# Fitting an antibody to a Vibrio STAS domain

Several helices, a short strand and the loops beside them form the surface that this antibody Fv covers on its target, a STAS domain-containing protein from Vibrio. Every structure and binding change here comes from a computational model, and none is measured.

Target: MDCLLPESLDISTVLDTTTQYQHWLTQASTLHINASEVVRVDAAGIQALTALFLTAKRNQIEVQLINPTNLLLEGISTLGLKEQFEKSNSVGE

Starting antibody: VH: EVQLVQSGAEVKKPGESLKISCKGSGYNFELYIIGWVRQMPGKGLEWMGIIVPLVGIARYSPSFQGQVTISADKSITTAYLQWSSLKASDTAMYYCARINVGSYGSFDLLWGQGTLVTVSS VL: DIVMTQTPLSSPVTLGQPASISCRSSQSLLDSNGNNLLSWLQQRPGQPPRLLIYEASKRASGVPDRFSGSGAGTDFTLKISRVEAEDVGVYYCMQHLQEPFTFGGGTKVEIK

In silico complex, binder last:
Amino acid sequence: MDCLLPESLDISTVLDTTTQYQHWLTQASTLHINASEVVRVDAAGIQALTALFLTAKRNQIEVQLINPTNLLLEGISTLGLKEQFEKSNSVGE
Amino acid sequence: EVQLVQSGAEVKKPGESLKISCKGSGYNFELYIIGWVRQMPGKGLEWMGIIVPLVGIARYSPSFQGQVTISADKSITTAYLQWSSLKASDTAMYYCARINVGSYGSFDLLWGQGTLVTVSS
Amino acid sequence: DIVMTQTPLSSPVTLGQPASISCRSSQSLLDSNGNNLLSWLQQRPGQPPRLLIYEASKRASGVPDRFSGSGAGTDFTLKISRVEAEDVGVYYCMQHLQEPFTFGGGTKVEIK
């Protein structure tokens, strides 16, 4: 399932994006989270996106970050959250 | 108003455990990062690590990894710094700080009042 | 880790005269938007730190205009145009480009 992130992942959008994330988690067993349009982030937006990835992994939903902007990658790195967005290897990789 | 209120000063002996708190009020607690900073007597500031309250993930500076536990309880809007076994070298002032960092110039850093921890035999 | 180096360690200043504090980082603090993720903090005696300057040059709310920041990349300067008695304290630069965030060693400003 292809899921497009909005341009802003910040405190002004976080309630709407959290609602959208909850919906996506009910829709498919594989989510391709397209971040190609993300040009504005803050810690609130990055936390919510991290929560999406953790919840997907906990519920055995395959999740992948697609075409992230450098800005989004920098924000994730600033908070030390890169591991949460890496494709995890299952046992027996 | 927006504020961080830390727990009171502590006097401890080596080997004792300790958990100090930082309560945030006046804002949506889970939307902001809480950091912890150590200041040893007469010394500068040292970044210890952060808690990401929405997801419960802590990150540590290398010198503090394995030395302390950083956590939060969203239901009471409180972050914690915790030692399982205090050392005399843990004697310091400890600050919590609320951090908002954004890609378009949004940066804010709100400090708690500090908690003095004294560890002596 | 990004190493932050401050000079001088101590800056005794005559009241009403300027002070200048230097900070150098071990790598560029520019993000992909061209913002310098460098902040200046003030710690008055017996108080917690407070934010003075963010993004190298932007004053935080309530900070007097006698405080100014400049620089880019790896070299940054904090200036106090006319030092007042309330400006006594220790000043720190801080990077928030990447975790772990790191501080400079501090510069003590005092009235001589």

H: and L: mark the antibody's heavy and light chains, and unprefixed residues belong to the target. Numbering is sequential along each chain. Each trial changes the parent sequence, the best design so far.

## Trial 1

H:Tyr32 rests against Ile11, and L:Ser32 hydrogen-bonds to Glu74. Are H:Y32E and L:S32R worth making?

Prediction: Probably not; binding is expected to fall sharply. The antibody shifts position, with H:Glu32 grazing Thr18 and Gln22 and L:Arg32 finding no steady partner. Losing the original contacts may unseat it.

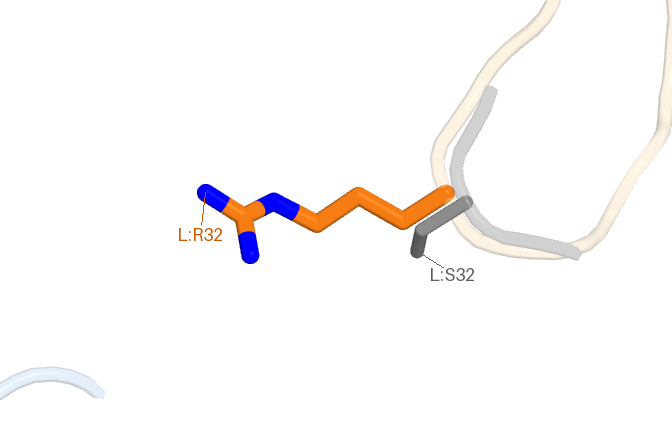
L:S32R, old side chain gray and new orange, with no target residue (otherwise blue) near enough to draw. These views use one predicted model apiece and draw its polar contacts as dashes; the discussion ignores those that don't recur across predictions.

## Trial 2

H:Tyr32 touches Ile11, while L:Asp31 sits near the similarly negative Glu74. With H:Y32S and L:D31E, does the antibody hold on any differently?

Prediction: Yes, its modelled hold is far weaker. No reliable placement emerges, leaving no contacts to explain why.

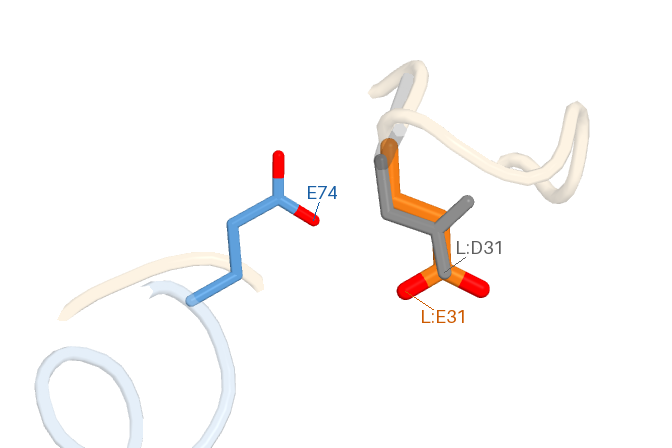
L:D31E beside Glu74, overlaid on the parent complex.

## Trial 3

H:Leu31 contacts Ile11, Val14 and Ala44, and its backbone bonds to Gln47; H:Ser106 has no steady partner. Do H:L31Y and H:S106E weaken or strengthen the association?

Prediction: They greatly strengthen it in the model, and both enter the parent sequence. H:Tyr31 covers the same patch and makes a backbone hydrogen bond with Ala44, while H:Glu106 forms a salt bridge with Arg40. Nearby, H:Tyr32 trades Ile11 for a bond to Gln47, and H:Tyr104 bonds to Val39's backbone. A broader nonpolar surface and complementary charge may both help.

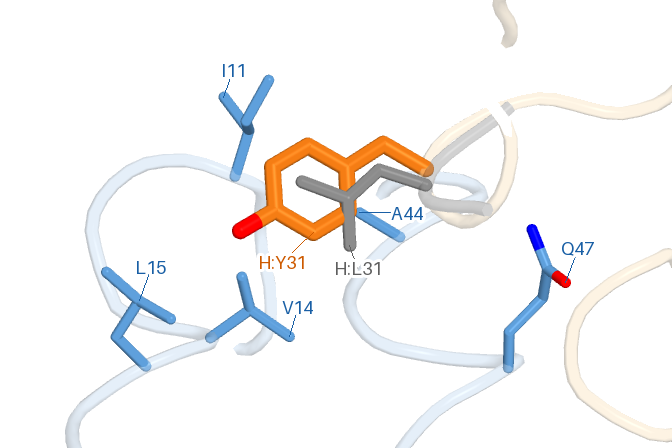
H:L31Y among Ile11, Val14, Leu15, Ala44 and Gln47.

## Trial 4

H:Ser103 hydrogen-bonds to Val41 and touches Leu71; L:Asp31 neighbors Glu74. Is it worth trying H:S103W with L:D31K?

Prediction: Probably not; a large loss of binding is expected. L:Lys31 touches Glu74, but tryptophan lacks the hydroxyl that bonds to Val41's backbone, and H:Tyr104 loses Val39. Bulk probably fits poorly beside this strand.

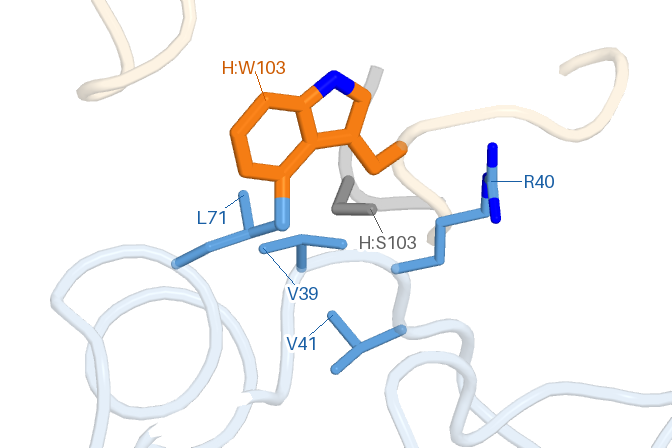
H:S103W with Val39, Arg40, Val41 and Leu71.

## Trial 5

H:Tyr31 covers Ile11, Val14 and Ala44, and H:Leu54 meets Gln47. Does swapping in H:Y31L and H:L54F alter the antibody's hold?

Prediction: Yes, the computed hold loosens greatly, with no dependable bound structure. Undoing the tyrosine may contribute, but the two effects cannot be separated.

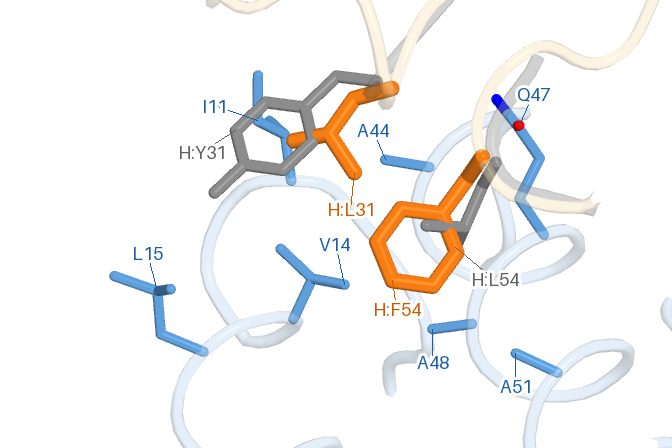
H:Y31L and H:L54F overlaid on the parent complex near Ile11, Val14, Ala44 and Gln47.

## Trial 6

H:Val55 nestles against Thr50, Ala51 and Leu54, while H:Ser103 bonds to Val41. Is the association weaker or stronger with H:V55T and H:S103T?

Prediction: Much weaker, and the model cannot place the antibody with confidence. Threonine may be too polar at the first site or too branched at the second.

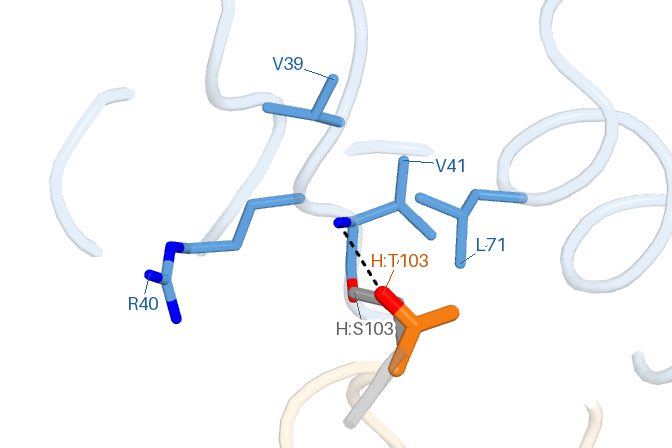
H:S103T with Val39, Arg40, Val41 and Leu71.

## Trial 7

H:Leu54 contacts Gln47, and H:Tyr104 touches Val39, Arg40 and Leu71. Would H:L54F and H:Y104G pay off?

Prediction: Probably not; binding is expected to fall. H:Phe54 keeps Gln47 and reaches Ala48 and Ala51, but H:Gly104 makes no lasting contact, and H:Tyr32 loses its Gln47 bond. These losses seem to outweigh the added packing.

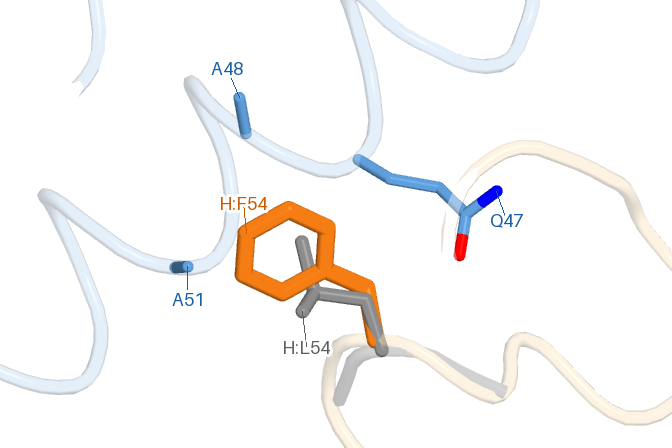
H:L54F beside Gln47, Ala48 and Ala51.

## Trial 8

H:Tyr31 covers the Ile11 patch, and H:Ile33 sits against Ala43, Gln47 and Leu79. Do H:Y31S and H:I33M change the grip?

Prediction: Yes, the modelled grip is far poorer, and the bound arrangement is uncertain. Serine offers little nonpolar surface, and flexible methionine may not reproduce isoleucine's fit.

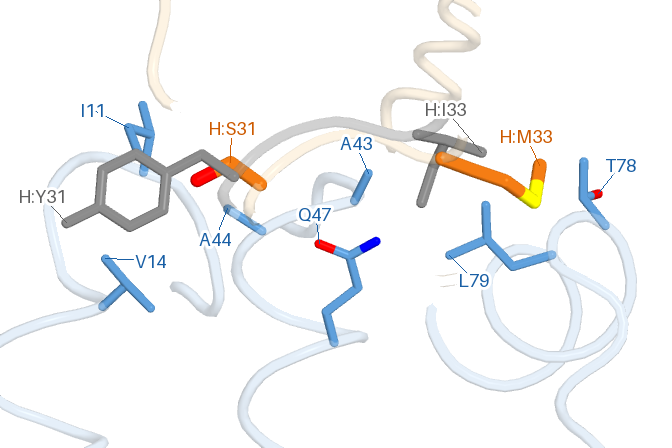
H:Y31S and H:I33M with Ile11, Val14, Ala43, Gln47 and Leu79.

## Trial 9

Neither H:Asn100 nor L:Asn36 steadily touches the target. Do H:N100Y and L:N36S weaken or strengthen the association?

Prediction: They strengthen it in the model, and both join the parent sequence. H:Tyr100 hydrogen-bonds to Arg40 and Asp42 and leans on the latter, although H:Tyr104 stops packing against Val39. L:Ser36 makes no steady contact, so tyrosine's longer reach is the likelier explanation, though it is not tested alone.

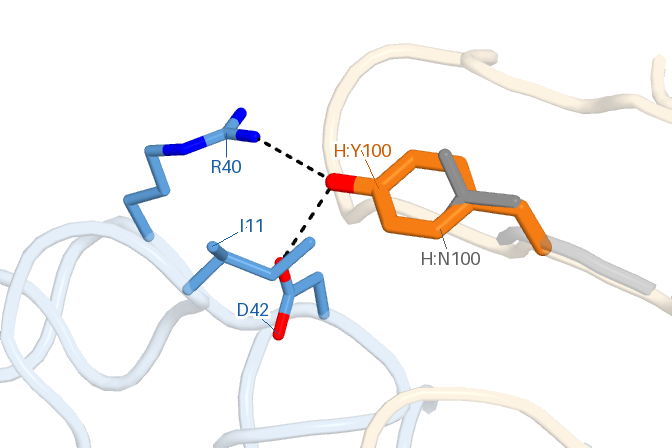
H:N100Y with Ile11, Arg40 and Asp42.

## Trial 10

H:Tyr31 lies on the Ile11 patch, while H:Gly102 just brushes Val41 and Asp42. Are H:Y31Q and H:G102E worthwhile?

Prediction: Probably not; computed binding drops steeply. H:Gln31 loses Val14 and the backbone bond with Ala44. H:Glu102 forms a salt bridge with Arg40, but H:Glu106 loses its own, so the new charge apparently just replaces an existing partner.

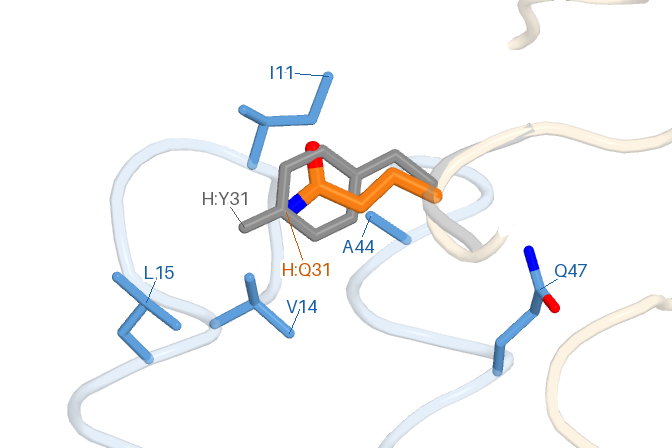
H:Y31Q among Ile11, Val14, Leu15, Ala44 and Gln47.

## Trial 11

H:Tyr31 contacts Ile11, Val14 and Ala44; H:Val52 touches Gln47 and Leu81. With H:Y31W and H:V52I, is the hold any different?

Prediction: Not really; the modelled hold is about the same, and the parent sequence stays. Both replacements keep their predecessors' contacts, suggesting room for another aromatic ring and a slightly larger branched side chain.

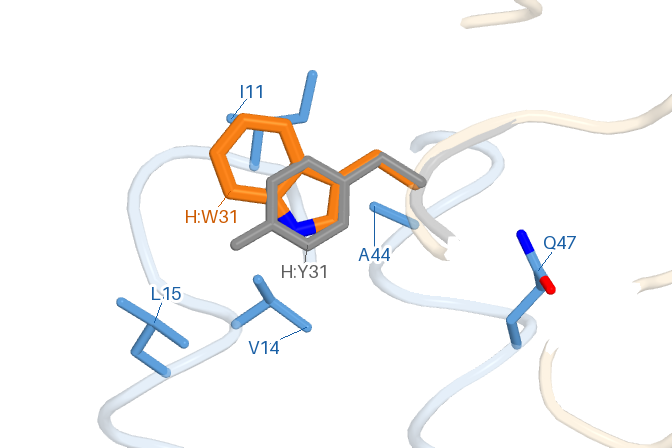
H:Y31W among Ile11, Val14, Leu15, Ala44 and Gln47.

## Trial 12

H:Tyr31 covers the Ile11 patch, and H:Ile33 meets Ala43, Gln47 and Leu79. Do H:Y31F and H:I33N loosen or tighten the association?

Prediction: They loosen it greatly, and the model finds no convincing placement. Phenylalanine keeps the ring, so suspicion falls more on polar asparagine in a largely nonpolar site.

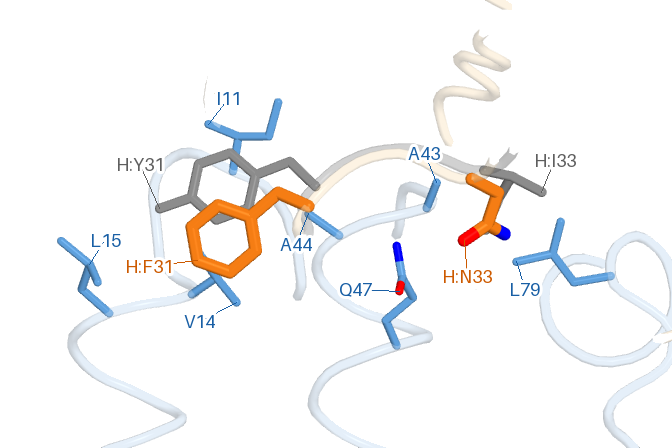
H:Y31F and H:I33N overlaid on the parent complex near Ile11, Val14, Ala43 and Leu79.

## Trial 13

H:Ile57 lies against Leu81 and Gln84, while L:Gln98 skims Thr78. Is H:I57S with L:Q98N worth a try?

Prediction: Probably not; far weaker binding is expected. The complex is too uncertain to inspect, but small, polar serine plausibly sacrifices packing against Leu81.

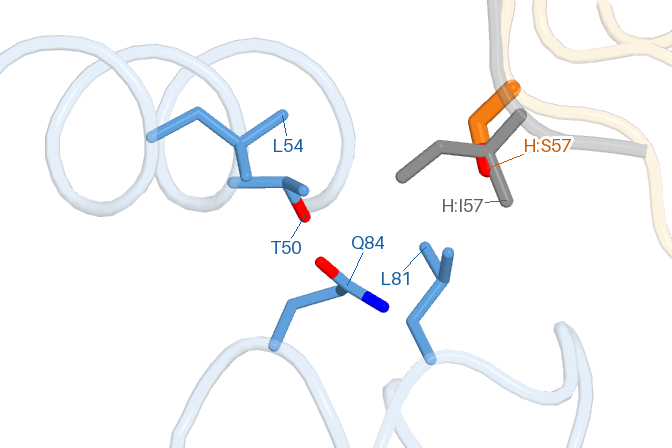
H:I57S overlaid on the parent complex near Thr50, Leu54, Leu81 and Gln84.

## Trial 14

H:Ile33 touches Ala43, Gln47 and Leu79; H:Val55 touches Thr50, Ala51 and Leu54. Do H:I33F and H:V55I affect the hold?

Prediction: Yes, the computed hold is much weaker. Both positions keep their partners, but H:Ile50 loses Leu79, H:Val101 shifts its packing from Ala43 to Leu79, and L:Glu99 loses its backbone bond with Thr78. The extra bulk appears to disturb neighboring contacts.

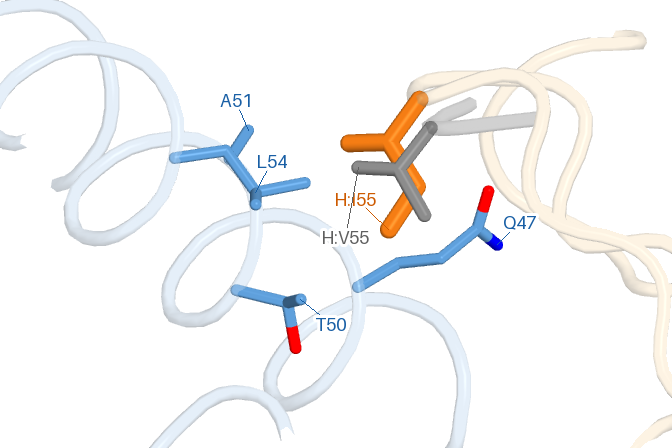
H:V55I with Gln47, Thr50, Ala51 and Leu54.

## Trial 15

H:Ile33 and H:Val101 both contact Ala43, the valine also through a backbone hydrogen bond. Do H:I33N and H:V101H weaken or strengthen the association?

Prediction: They weaken it severely in the model. The antibody relocates, with H:His101 meeting Asn67, Thr69 and Asn70, and H:Asn33 grazing Pro68 and Leu73. The original arrangement probably depends on nonpolar packing around Ala43.

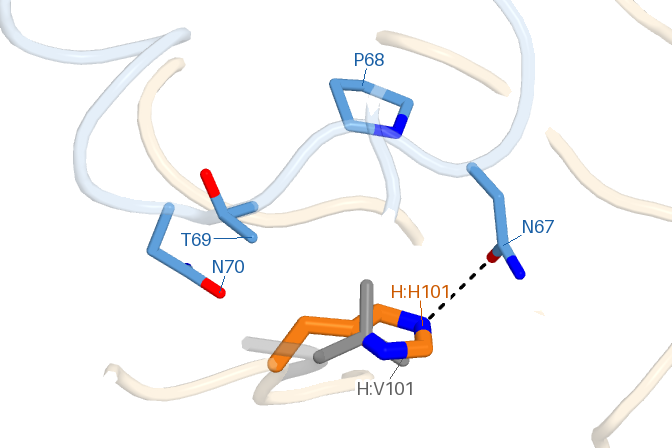
H:V101H with Asn67, Pro68, Thr69 and Asn70.

## Trial 16

L:Asp31 sits near Glu74, and L:Glu99 shares a backbone hydrogen bond with Thr78. Are L:D31N and L:E99A worth adopting?

Prediction: Not for binding; little difference is expected, so the parent sequence stands. L:Asn31 only brushes Glu74, while L:Ala99 skims Ser77 and Thr78. Relief from charge repulsion may offset the lost bond, or neither may matter much.

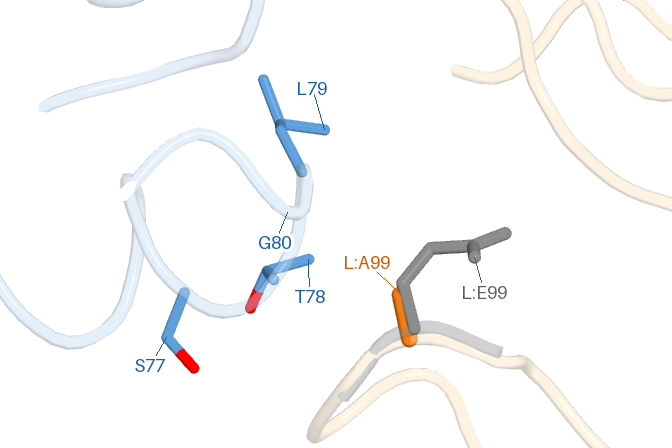
L:E99A beside Ser77, Thr78, Leu79 and Gly80.

## Trial 17

H:Tyr104 bonds to Val39 and touches Arg40 and Leu71, which L:Asn33 scarcely reaches. With H:Y104R and L:N33Q, does the antibody hold on differently?

Prediction: Not really; modelled binding is similar, and neither change is kept. H:Arg104 lies against Arg40 despite their like charges and loses the Val39 bond. L:Gln33 now rests on Leu71, perhaps compensating.

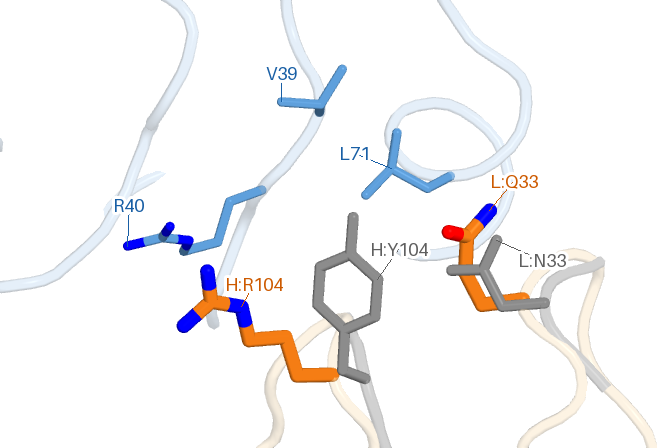
H:Y104R and L:N33Q with Val39, Arg40 and Leu71.

## What this target wants

The best design comes from trial 9 and carries H:L31Y, H:N100Y, H:S106E and L:N36S. Its interface is confidently modelled, and it is predicted to bind far better than the starting antibody.

Final antibody: VH: EVQLVQSGAEVKKPGESLKISCKGSGYNFEYYIIGWVRQMPGKGLEWMGIIVPLVGIARYSPSFQGQVTISADKSITTAYLQWSSLKASDTAMYYCARIYVGSYGEFDLLWGQGTLVTVSS VL: DIVMTQTPLSSPVTLGQPASISCRSSQSLLDSNGNSLLSWLQQRPGQPPRLLIYEASKRASGVPDRFSGSGAGTDFTLKISRVEAEDVGVYYCMQHLQEPFTFGGGTKVEIK

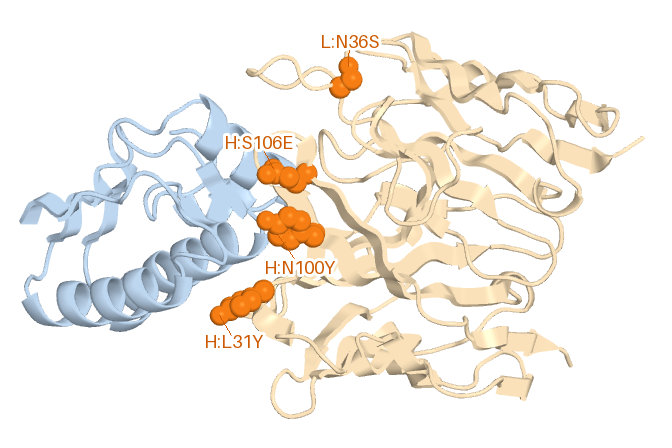
The final complex, target pale blue and antibody pale orange, with changed side chains as orange spheres.

The predictions favor an interface led by the heavy chain, with tyrosine or tryptophan at H:31 over Ile11, Val14 and Ala44. Along the strand, they favor polar partners: negative H:Glu106 for Arg40, H:Tyr100 for Arg40 and Asp42, and small H:Ser103 for Val41's backbone. Against the helices, they favor keeping the branched, nonpolar H:Ile33, H:Val55 and H:Ile57. The light chain looks more forgiving at L:33 and L:99.

They argue against small or polar nonaromatic residues at H:31, added bulk or polarity at H:33 and H:55, larger residues at H:103, glycine at H:104, and a second acid competing for Arg40. Because every trial pairs two changes, each single-position preference remains an inference.